The surface that the nanobody covers is a patch of short helices and connecting loops, with a neighbouring stretch from near the end of the target chain. It mixes small and aliphatic side chains with charged ones. The target is a transcriptional regulator from Micrococcaceae with an XRE-family helix-turn-helix domain, and the binder is a VHH of 114 residues. All structures and effects on binding described here are computed predictions, not measurements.

Target sequence: MTAEQSDTTVPDSVTGTPGPRVRQLRTDRGMGLRELASLTGTTPSFISQFERGESGASIATLVRIAEALGINLADLFTQRSPAGRVTRLGRHPAIQSAGYRKILLTPPPLQAIEGYRLEFDEGEGTGDEPYTHGDAQEIVTVIDGAAEVTIGEEKHVLQPGDTAEYRTSTPHAIRNAGTGTAIVLVITSPPTVTTLDIGPQIVPGT

Starting nanobody: QVQLVESGGGLVQAGGSLRLSCAASGSISSYLLLGWYRQAPGKQRELVAAIIKSGGTYYADSVKGRFTLSRDNAKNTVYLQMNSLKPEDTAVYYCNVRRGGSYWGQGTQVTVSS

Backbone model:
């Protein structure tokens, strides 16, 4: 008997049962079993058994679970190998907004962190007003150019290598503070967005 | 990009009522979940009430029968009617919507005095 059929040696690039994924997404969102059960018209016992892979769910129930988690149904079936992955330059998903690009360093499905490379044209930023997103720890570090980071009421101009850290529940914003393109990395833990937030406007290699 | 603007918070005596409003910048009928969370000082954020696109709802046990979540798709607004308020309802209340991601308003303070 080989371990080829065991879960310890096979790279997980693909299809798991959705139960463990639901547990991960639910707990990342701070959602209890009773909350998910109520939203989906099930019981906490059912959700617990489903998350452990001990029972299945109807398609209608899976749709309600995905809605409660804020994701599409297909995302319930996509998992990443714990061994890691490499994404090469030109293959990252990206969104082009007017004046800046948001390049996703951690393609879905997300796990413990989400990472972005933001590229701002001169005079551009994340928007006119500071914003919040979830309640996570976030860092911003400048790779090239200069960026002004707003944290609450404070504004700081960061040079390459400088880093700001804050809670994403604190109003914040980032803008290009120099000439030419500003490039920053943003890392957030736990993740506060999913693939559905990333519009299909630009993908790497196009 | 979703913008949420909350209003309706304030100071109220125990037993009173407040209605929180959350105006969204896009059509709320496209969101998969609409909800309200609250966070008291030094405590973790907790889900107070939510509704999913398919119509399922949740209310925390501490607010059942007192709070009612509703929506007005024509006005792209989500409401939380809070009746019979208690001092333990004191918290910052956040509107939350989910469509791929989780988006939050800046929060509105509710303070219930005894």
């Amino acid at each position: 008997m080989t371990a080829e059929q065991s879960d310890t040696t096979v790279p997980d690039s693909v299809t798991g049962t959705p139960g463990p994924r639901v547990r991960q997404l639910r707990t990342d969102r701070g959602m209890g079993l009773r909350e998910l059960a109520s939203l989906t018209g099930t019981t906490p016992s059912f959700i617990s058994q489903f998350e452990r892979g001990e029972s299945g769910a109807s398609i209608a129930t899976l749709v309600r679970i995905a809605e409660a988690l804020g994701i599409n149904l297909a995302d319930l079936f996509t998992q990443r190998s714990p061994a890691g992955r490499v994404t090469r330059l030109g293959r990252h998903p990206a969104i082009q907004s007017a004046g800046y690009r948001k390049i996703l360093l951690t393609p879905p499905p997300l796990q413990a962190i989400e990472g972005y490379r933001l590229e701002f044209d001169e005079g551009e930023g994340t928007g006119d007003e500071p914003y919040t997103h979830g309640d996570a720890q976030e860092i911003v570090t400048v790779i090239d150019g200069a960026a002004e980071v707003t944290i609450g009421e404070e504004k700081h101009v960061l040079q390459p290598g400088d880093t700001a850290e804050y809670r994403t529940s604190t109003p914040h914003a980032i803008r290009n503070a120099g000439t030419g393109t500003a490039i920053v990395l943003v890392i957030t833990s736990p993740p506060t967005v999913t693939t559905l937030d990333i519009g299909p406007q630009i993908v790497p290699g196009t | 990009q979703v913008q949420l603007v909350e209003s309706g918070g304030g100071l109220v005596q125990a037993g009173g009522s407040l209605r929180l409003s959350c105006a969204a910048s896009g059509s709320i009928s496209s969101y998969l979940l609409l909800g309200w969370y609250r966070q008291a000082p030094g405590k973790q954020r907790e889900l107070v009430a939510a509704i999913i696109k398919s119509g399922g709802t949740y209310y925390a046990d501490s607010v059942k029968g007192r709070f009612t979540l509703s929506r007005d798709n024509a006005k792209n607004t989500v409401y939380l009617q809070m009746n019979s308020l208690k001092p333990e309802d004191t918290a910052v209340y956040y509107c939350n919507v989910r469509r791929g991601g989780s988006y939050w308003g800046q929060g509105t303070q509710v303070t219930v005095s005894s």

Residues are numbered sequentially along each chain, not by an antibody scheme. At the start, the binder's CDR1 and CDR2 lie against helical target residues from Glu35 to Leu39 and from Arg64 to Ala68, while CDR3 reaches the target's Arg29, Gly70 and Asp197. Each trial makes one change to the parent, the best design so far, and is compared with it.

Trial 1 changes Arg98 to Leu in CDR3, and the variant ranks far worse than the parent. The arginine packs against the target's Arg29, despite their like charges, and hydrogen bonds to the backbone of target Ala68. With leucine, the binder cannot be placed with confidence. Leucine removes the apparent repulsion, but the side-chain hydrogen bond and long reach that go with it probably matter more.

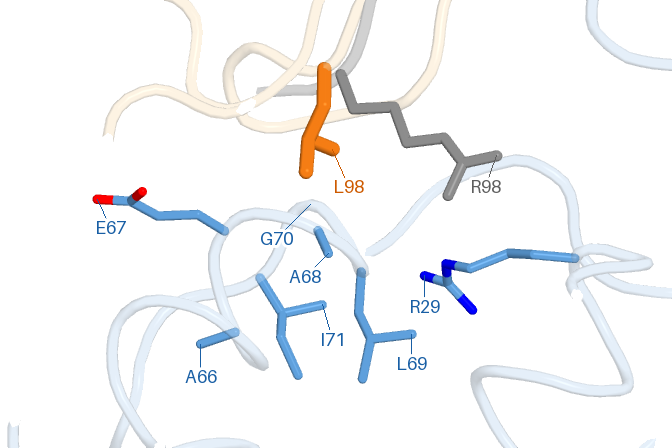
Arg98 to Leu, laid onto the parent's pose, with the old side chain in gray, the new one in orange, and target residues including Arg29 and Ala68 in blue. The close-ups each come from a single predicted structure, whose polar contacts are dashed; only those that persist from model to model count as bonds in the text.

Trial 2, Tyr103 to Lys in CDR3, is predicted to be neutral. The tyrosine hydrogen bonds to the target's Asp197. Lysine could in principle form a salt bridge there, but it makes no consistent contact, and the binder shifts. The parent is retained.

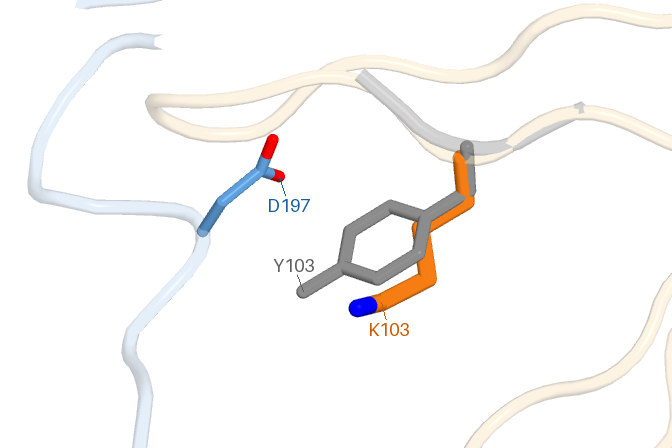
Tyr103 to Lys near target Asp197, with the parent laid onto the new pose.

In trial 3, Leu33 to Ile in CDR1 scores above the parent. Leucine rests on the target's Ala68, whereas isoleucine, in a shifted pose, meets both Ala68 and Leu39. The side chains are isomers, so the gain plausibly comes from a shape that better spans this nonpolar patch. The Ile33 design becomes the parent.

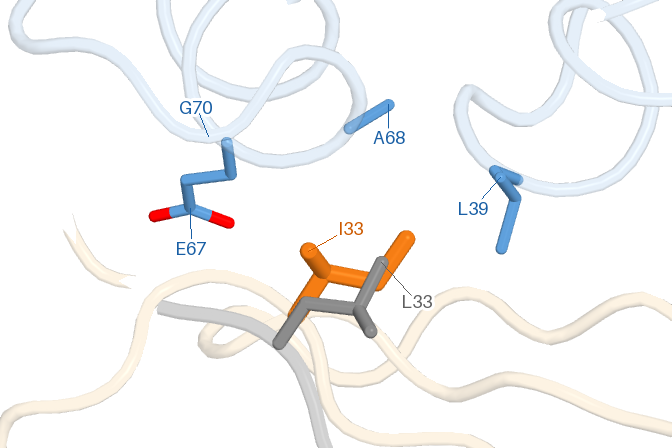
Leu33 to Ile, with target Leu39, Glu67, Ala68 and Gly70.

Trial 4 changes Tyr58 to Ile in CDR2 and is predicted to be strongly deleterious. The tyrosine lies along Glu35, Ser38 and Leu39 on one target helix, and without it no reliable complex emerges. A short, branched side chain probably cannot cover the helix face as a flat ring does.

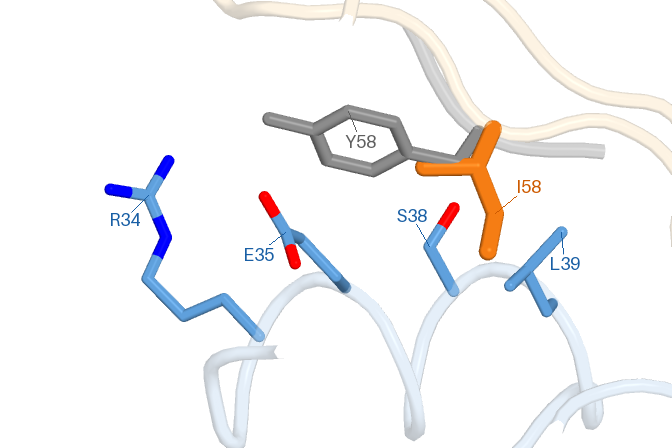
Tyr58 to Ile, laid onto the parent's pose beside target Glu35, Ser38 and Leu39.

Ile52 to Arg, the CDR2 change of trial 5, scores far below the parent. Isoleucine sits between two target helices, touching Leu39 on one and Arg64, Glu67 and Ala68 on the other. The arginine variant has no well-defined binding position. Although Glu67 offers an opposite charge, a long, charged side chain seems poorly suited to a space lined partly by leucine and alanine.

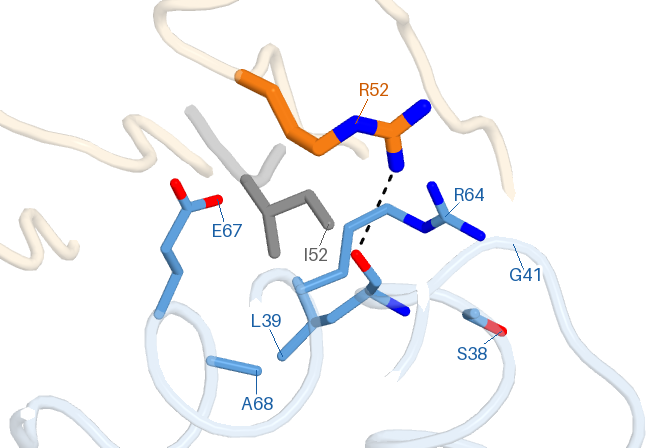
Ile52 to Arg, with target residues including Leu39, Arg64, Glu67 and Ala68.

Trial 6 changes Tyr58 to Phe in CDR2, and the variant ranks level with the parent. Phenylalanine covers the same target residues, Glu35, Ser38 and Leu39. Since only the hydroxyl is removed, the ring appears to be the useful part of the tyrosine. With no gain, Tyr58 stays.

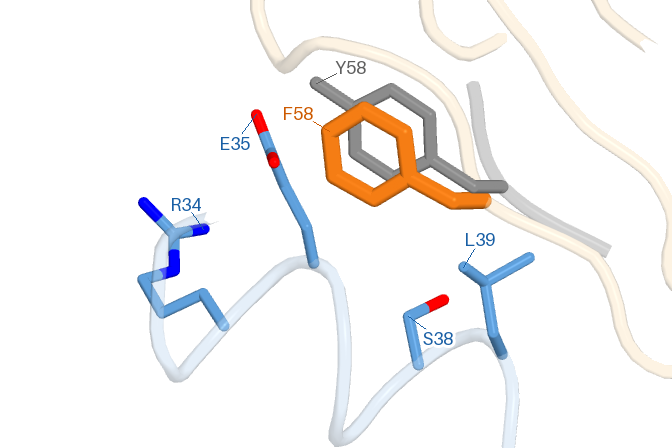
Tyr58 to Phe, with target Arg34, Glu35, Ser38 and Leu39.

In trial 7, Gly56 to Val in CDR2 ranks far worse. The glycine only grazes the target's Leu39, and adding a nonpolar side chain leaves the binder's placement uncertain. Glycine permits backbone angles that are difficult for β-branched residues, so valine may distort the loop or crowd the interface.

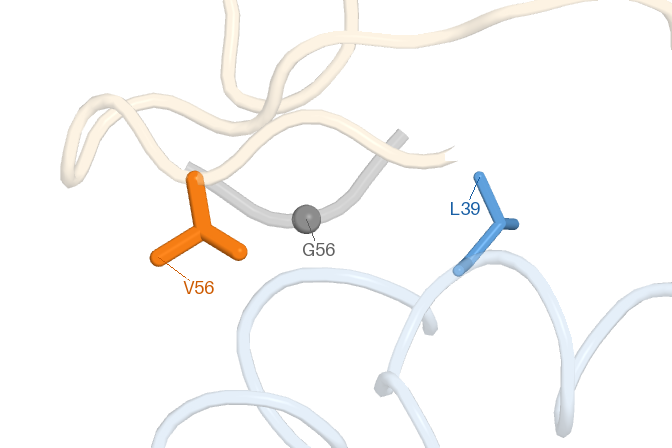
Gly56 to Val beside target Leu39.

Trial 8, Ser54 to Arg in CDR2, is predicted to be highly deleterious. The serine hydrogen bonds to the target's Glu67 through both its backbone and its hydroxyl. Arginine complements glutamate in charge, yet no dependable complex is predicted. The likely difficulty is size, since a loop held this close to the carboxylate leaves little room for a long side chain.

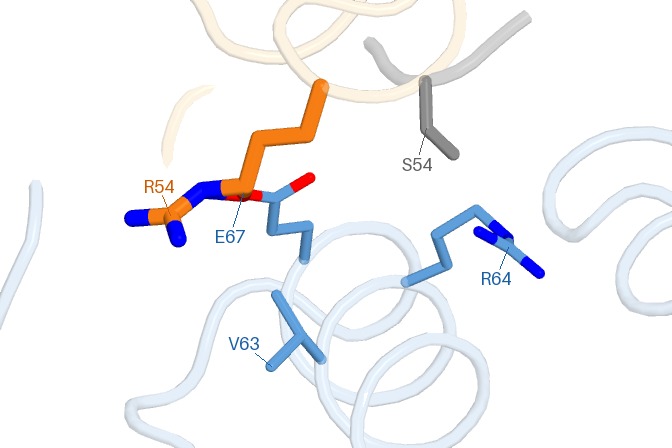
Ser54 to Arg, with target Val63, Arg64 and Glu67.

Trial 9 changes Tyr103 to His in CDR3, and the predicted effect is neutral. In this parent, tyrosine both packs against and hydrogen bonds to the target's Asp197, while histidine forms no lasting contact. Together with the lysine result, this suggests that the interaction contributes little. The change is not kept.

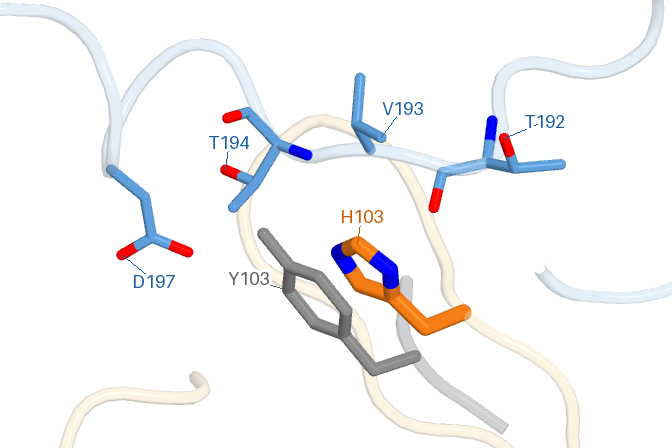
Tyr103 to His, with target Thr192, Val193, Thr194 and Asp197.

Ile33 to Phe in CDR1, tested in trial 10, is predicted to be beneficial. Phenylalanine touches the same target residues as isoleucine, Leu39 and Ala68. Elsewhere, the binder's framework Tyr37 gains a hydrogen bond to the backbone of target Arg29, and its Arg98 recovers the bond to the Ala68 backbone seen in the starting design. The larger ring may fill the nonpolar patch more fully and seat the binder so that these bonds can form. The Phe33 design becomes the parent.

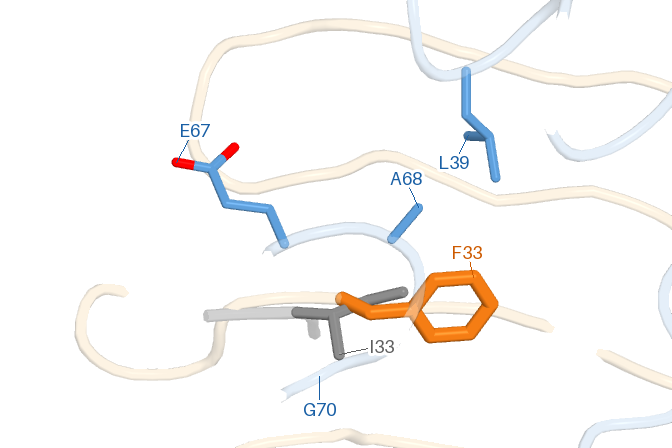
Ile33 to Phe, with target Leu39, Glu67, Ala68 and Gly70.

Trial 11 changes Ile52 to Pro in CDR2, and the variant scores far below the parent. The packing against the target's Leu39, Arg64, Glu67 and Ala68 gives way to an ill-defined complex. Proline is nonpolar, but it has less reach and constrains the backbone, and either property could spoil the fit between the helices.

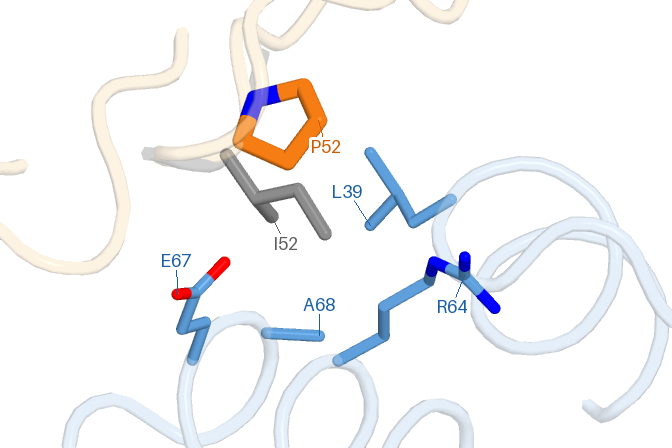
Ile52 to Pro, laid onto the parent's pose among target Leu39, Arg64, Glu67 and Ala68.

In trial 12, Gly56 to Ile in CDR2 ranks worse than the parent. Where glycine scarcely reaches the target's Leu39, isoleucine packs against both Leu39 and Arg64, and the binder's Ala50 also meets Leu39. However, the backbone hydrogen bond from binder Thr57 to target Ser38 is lost. As with valine, a branched side chain seems to disturb the loop, and the added packing does not compensate.

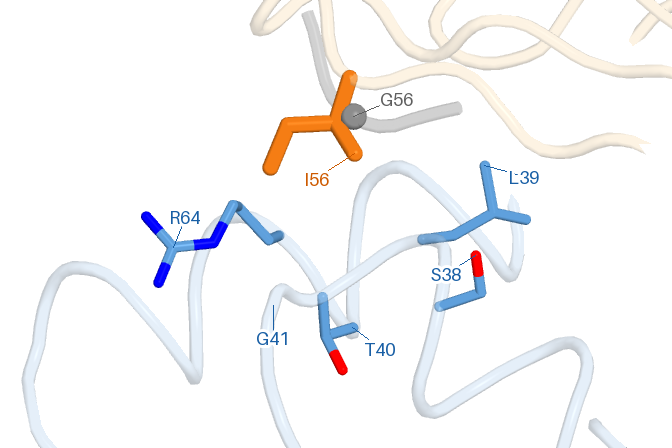
Gly56 to Ile, with target residues including Ser38, Leu39 and Arg64.

Trial 13, Ile52 to Met in CDR2, is predicted to be strongly deleterious. Methionine keeps the target's Glu67 and Ala68 but loses Leu39 and Arg64, and the pose moves. The binder's Tyr37 exchanges the backbone of target Arg29 for Glu35, and its Leu47 reaches Leu39, while its Lys53 loses Glu67 and its Thr57 loses Ser38. With arginine, proline and methionine all disfavored, the position appears to need isoleucine's compact, branched shape as well as its hydrophobicity.

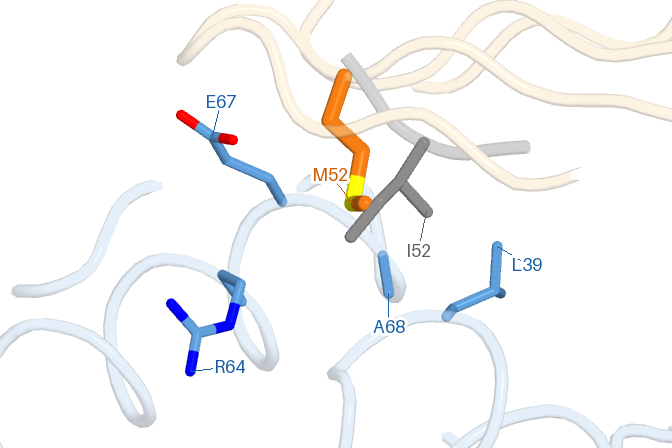
Ile52 to Met, with target Leu39, Arg64, Glu67 and Ala68.

Trial 14 changes Leu32 to Ser in CDR1, and the variant scores about the same as the parent. Leucine lies against the target's Glu67, Gly70 and Ile71. Serine touches only Glu67 but hydrogen bonds to its backbone, and the binder's Gly101 gains a backbone hydrogen bond with target Gly70. The new polar contacts may offset the lost packing. Leu32 is retained.

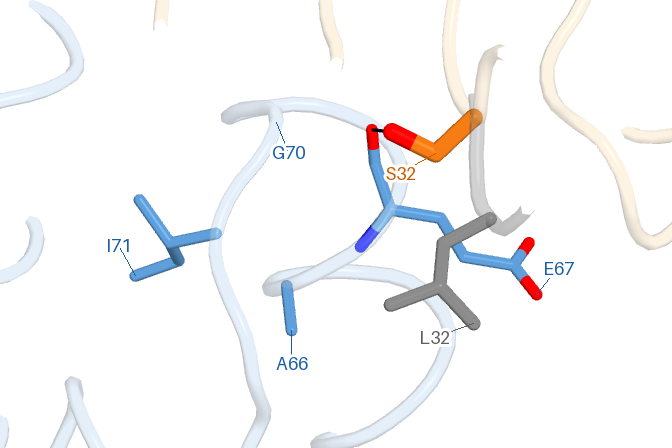
Leu32 to Ser, with target Ala66, Glu67, Gly70 and Ile71.

Tyr58 to Gln in CDR2, in trial 15, ranks far worse. Of the target's Glu35, Ser38 and Leu39, glutamine touches only Leu39. The binder shifts, with its Tyr37 again leaving target Arg29 for Glu35 and its Leu47 meeting Leu39. Binder Ile52 loses Leu39, and binder Thr57 loses its hydrogen bond to Ser38. Because phenylalanine is tolerated while isoleucine and glutamine are not, an aromatic ring here seems to hold the surrounding contacts in register.

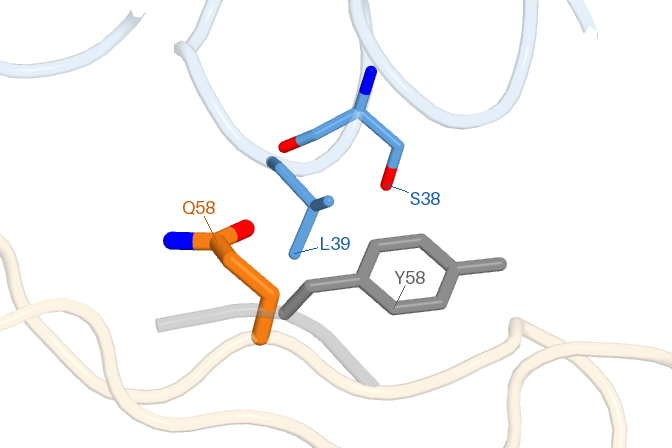
Tyr58 to Gln near target Ser38 and Leu39, with the parent laid onto the new pose.

Trial 16 changes Arg98 to Tyr in CDR3 and scores far below the parent. Arginine here packs against the target's Arg29 and Gly70 and hydrogen bonds to the Ala68 backbone. The tyrosine variant cannot be positioned reliably. Tyrosine can donate a hydrogen bond, but its rigid ring, like the shorter leucine, probably cannot reproduce the path that arginine takes to the target backbone.

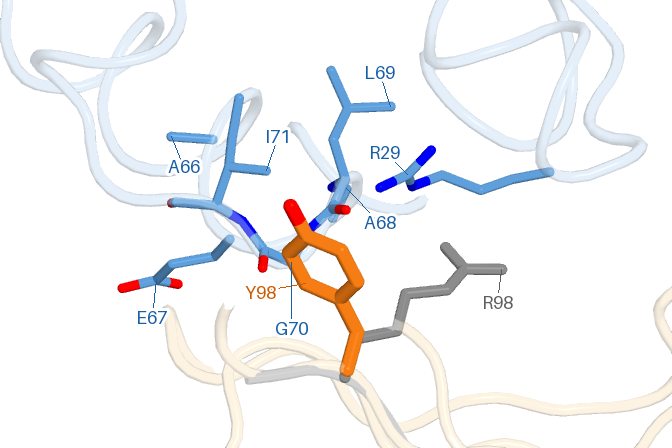
Arg98 to Tyr, laid onto the parent's pose, with target residues including Arg29, Ala68 and Gly70.

In trial 17, Ser54 to Asn in CDR2 is predicted to be severely deleterious. Asparagine keeps both the backbone and side-chain hydrogen bonds to the target's Glu67 and also packs against it, but the pose shifts and the binder's Lys53 loses its contact with that glutamate. These contacts do not explain so large a drop. Taken with the arginine result, it suggests that even modest extra bulk displaces the loop.

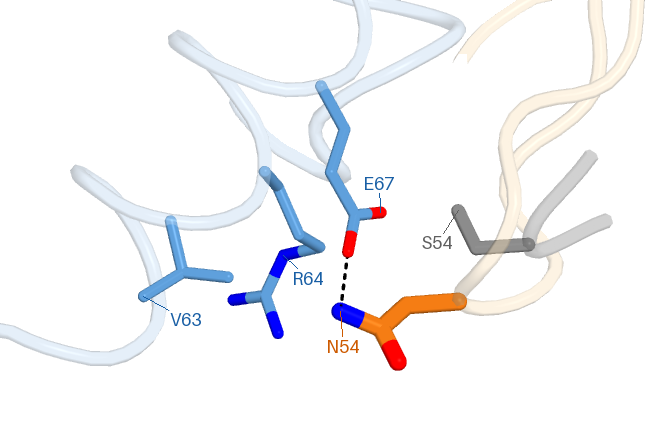
Ser54 to Asn, with target Val63, Arg64 and Glu67.

The best design overall is the one from trial 10. It differs from the start only by Leu33 to Phe, reached by way of isoleucine, yet it ranks far better and has a confidently predicted interface.

Final nanobody: QVQLVESGGGLVQAGGSLRLSCAASGSISSYLFLGWYRQAPGKQRELVAAIIKSGGTYYADSVKGRFTLSRDNAKNTVYLQMNSLKPEDTAVYYCNVRRGGSYWGQGTQVTVSS

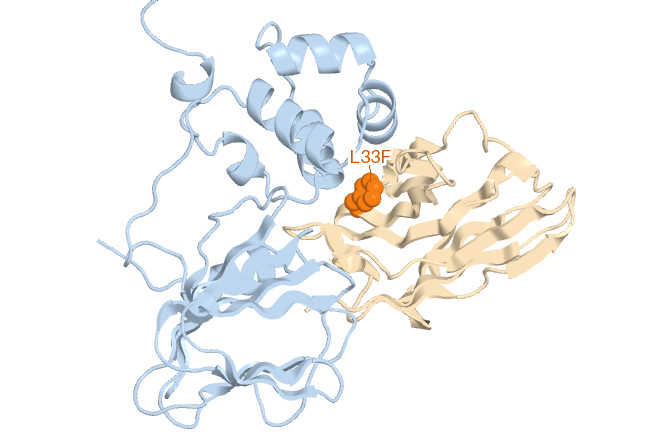
The whole final complex, with the target in pale blue, the binder in pale orange and the changed side chain, Phe33, as orange spheres.

For this target, the predictions favor a binder that fits closely around the nonpolar patch at target Leu39 and Ala68. Binder position 33 does best with phenylalanine among the side chains tried, position 52 needs isoleucine between the helices, and position 58 needs an aromatic ring, tyrosine or phenylalanine, along target Glu35, Ser38 and Leu39. Around this core, the predictions favor the binder's small Ser54 against target Glu67, its Gly56 in the CDR2 loop, and its Arg98 reaching the backbone of target Ala68.

Binder positions 32 and 103 tolerate the replacements tried. The final model also has salt bridges from binder Asp61 to target Arg34 and from binder Arg99 to target Asp197, but no trial tests their value. The changes to avoid, as predicted, are added bulk at positions 54 and 56, loss of the ring at 58, and replacement of Ile52 or Arg98. Placing arginine near Glu67 and removing it from beside Arg29 both look attractive on charge alone, but the predictions favor preserving the close fit and the hydrogen bonds to the target's backbone.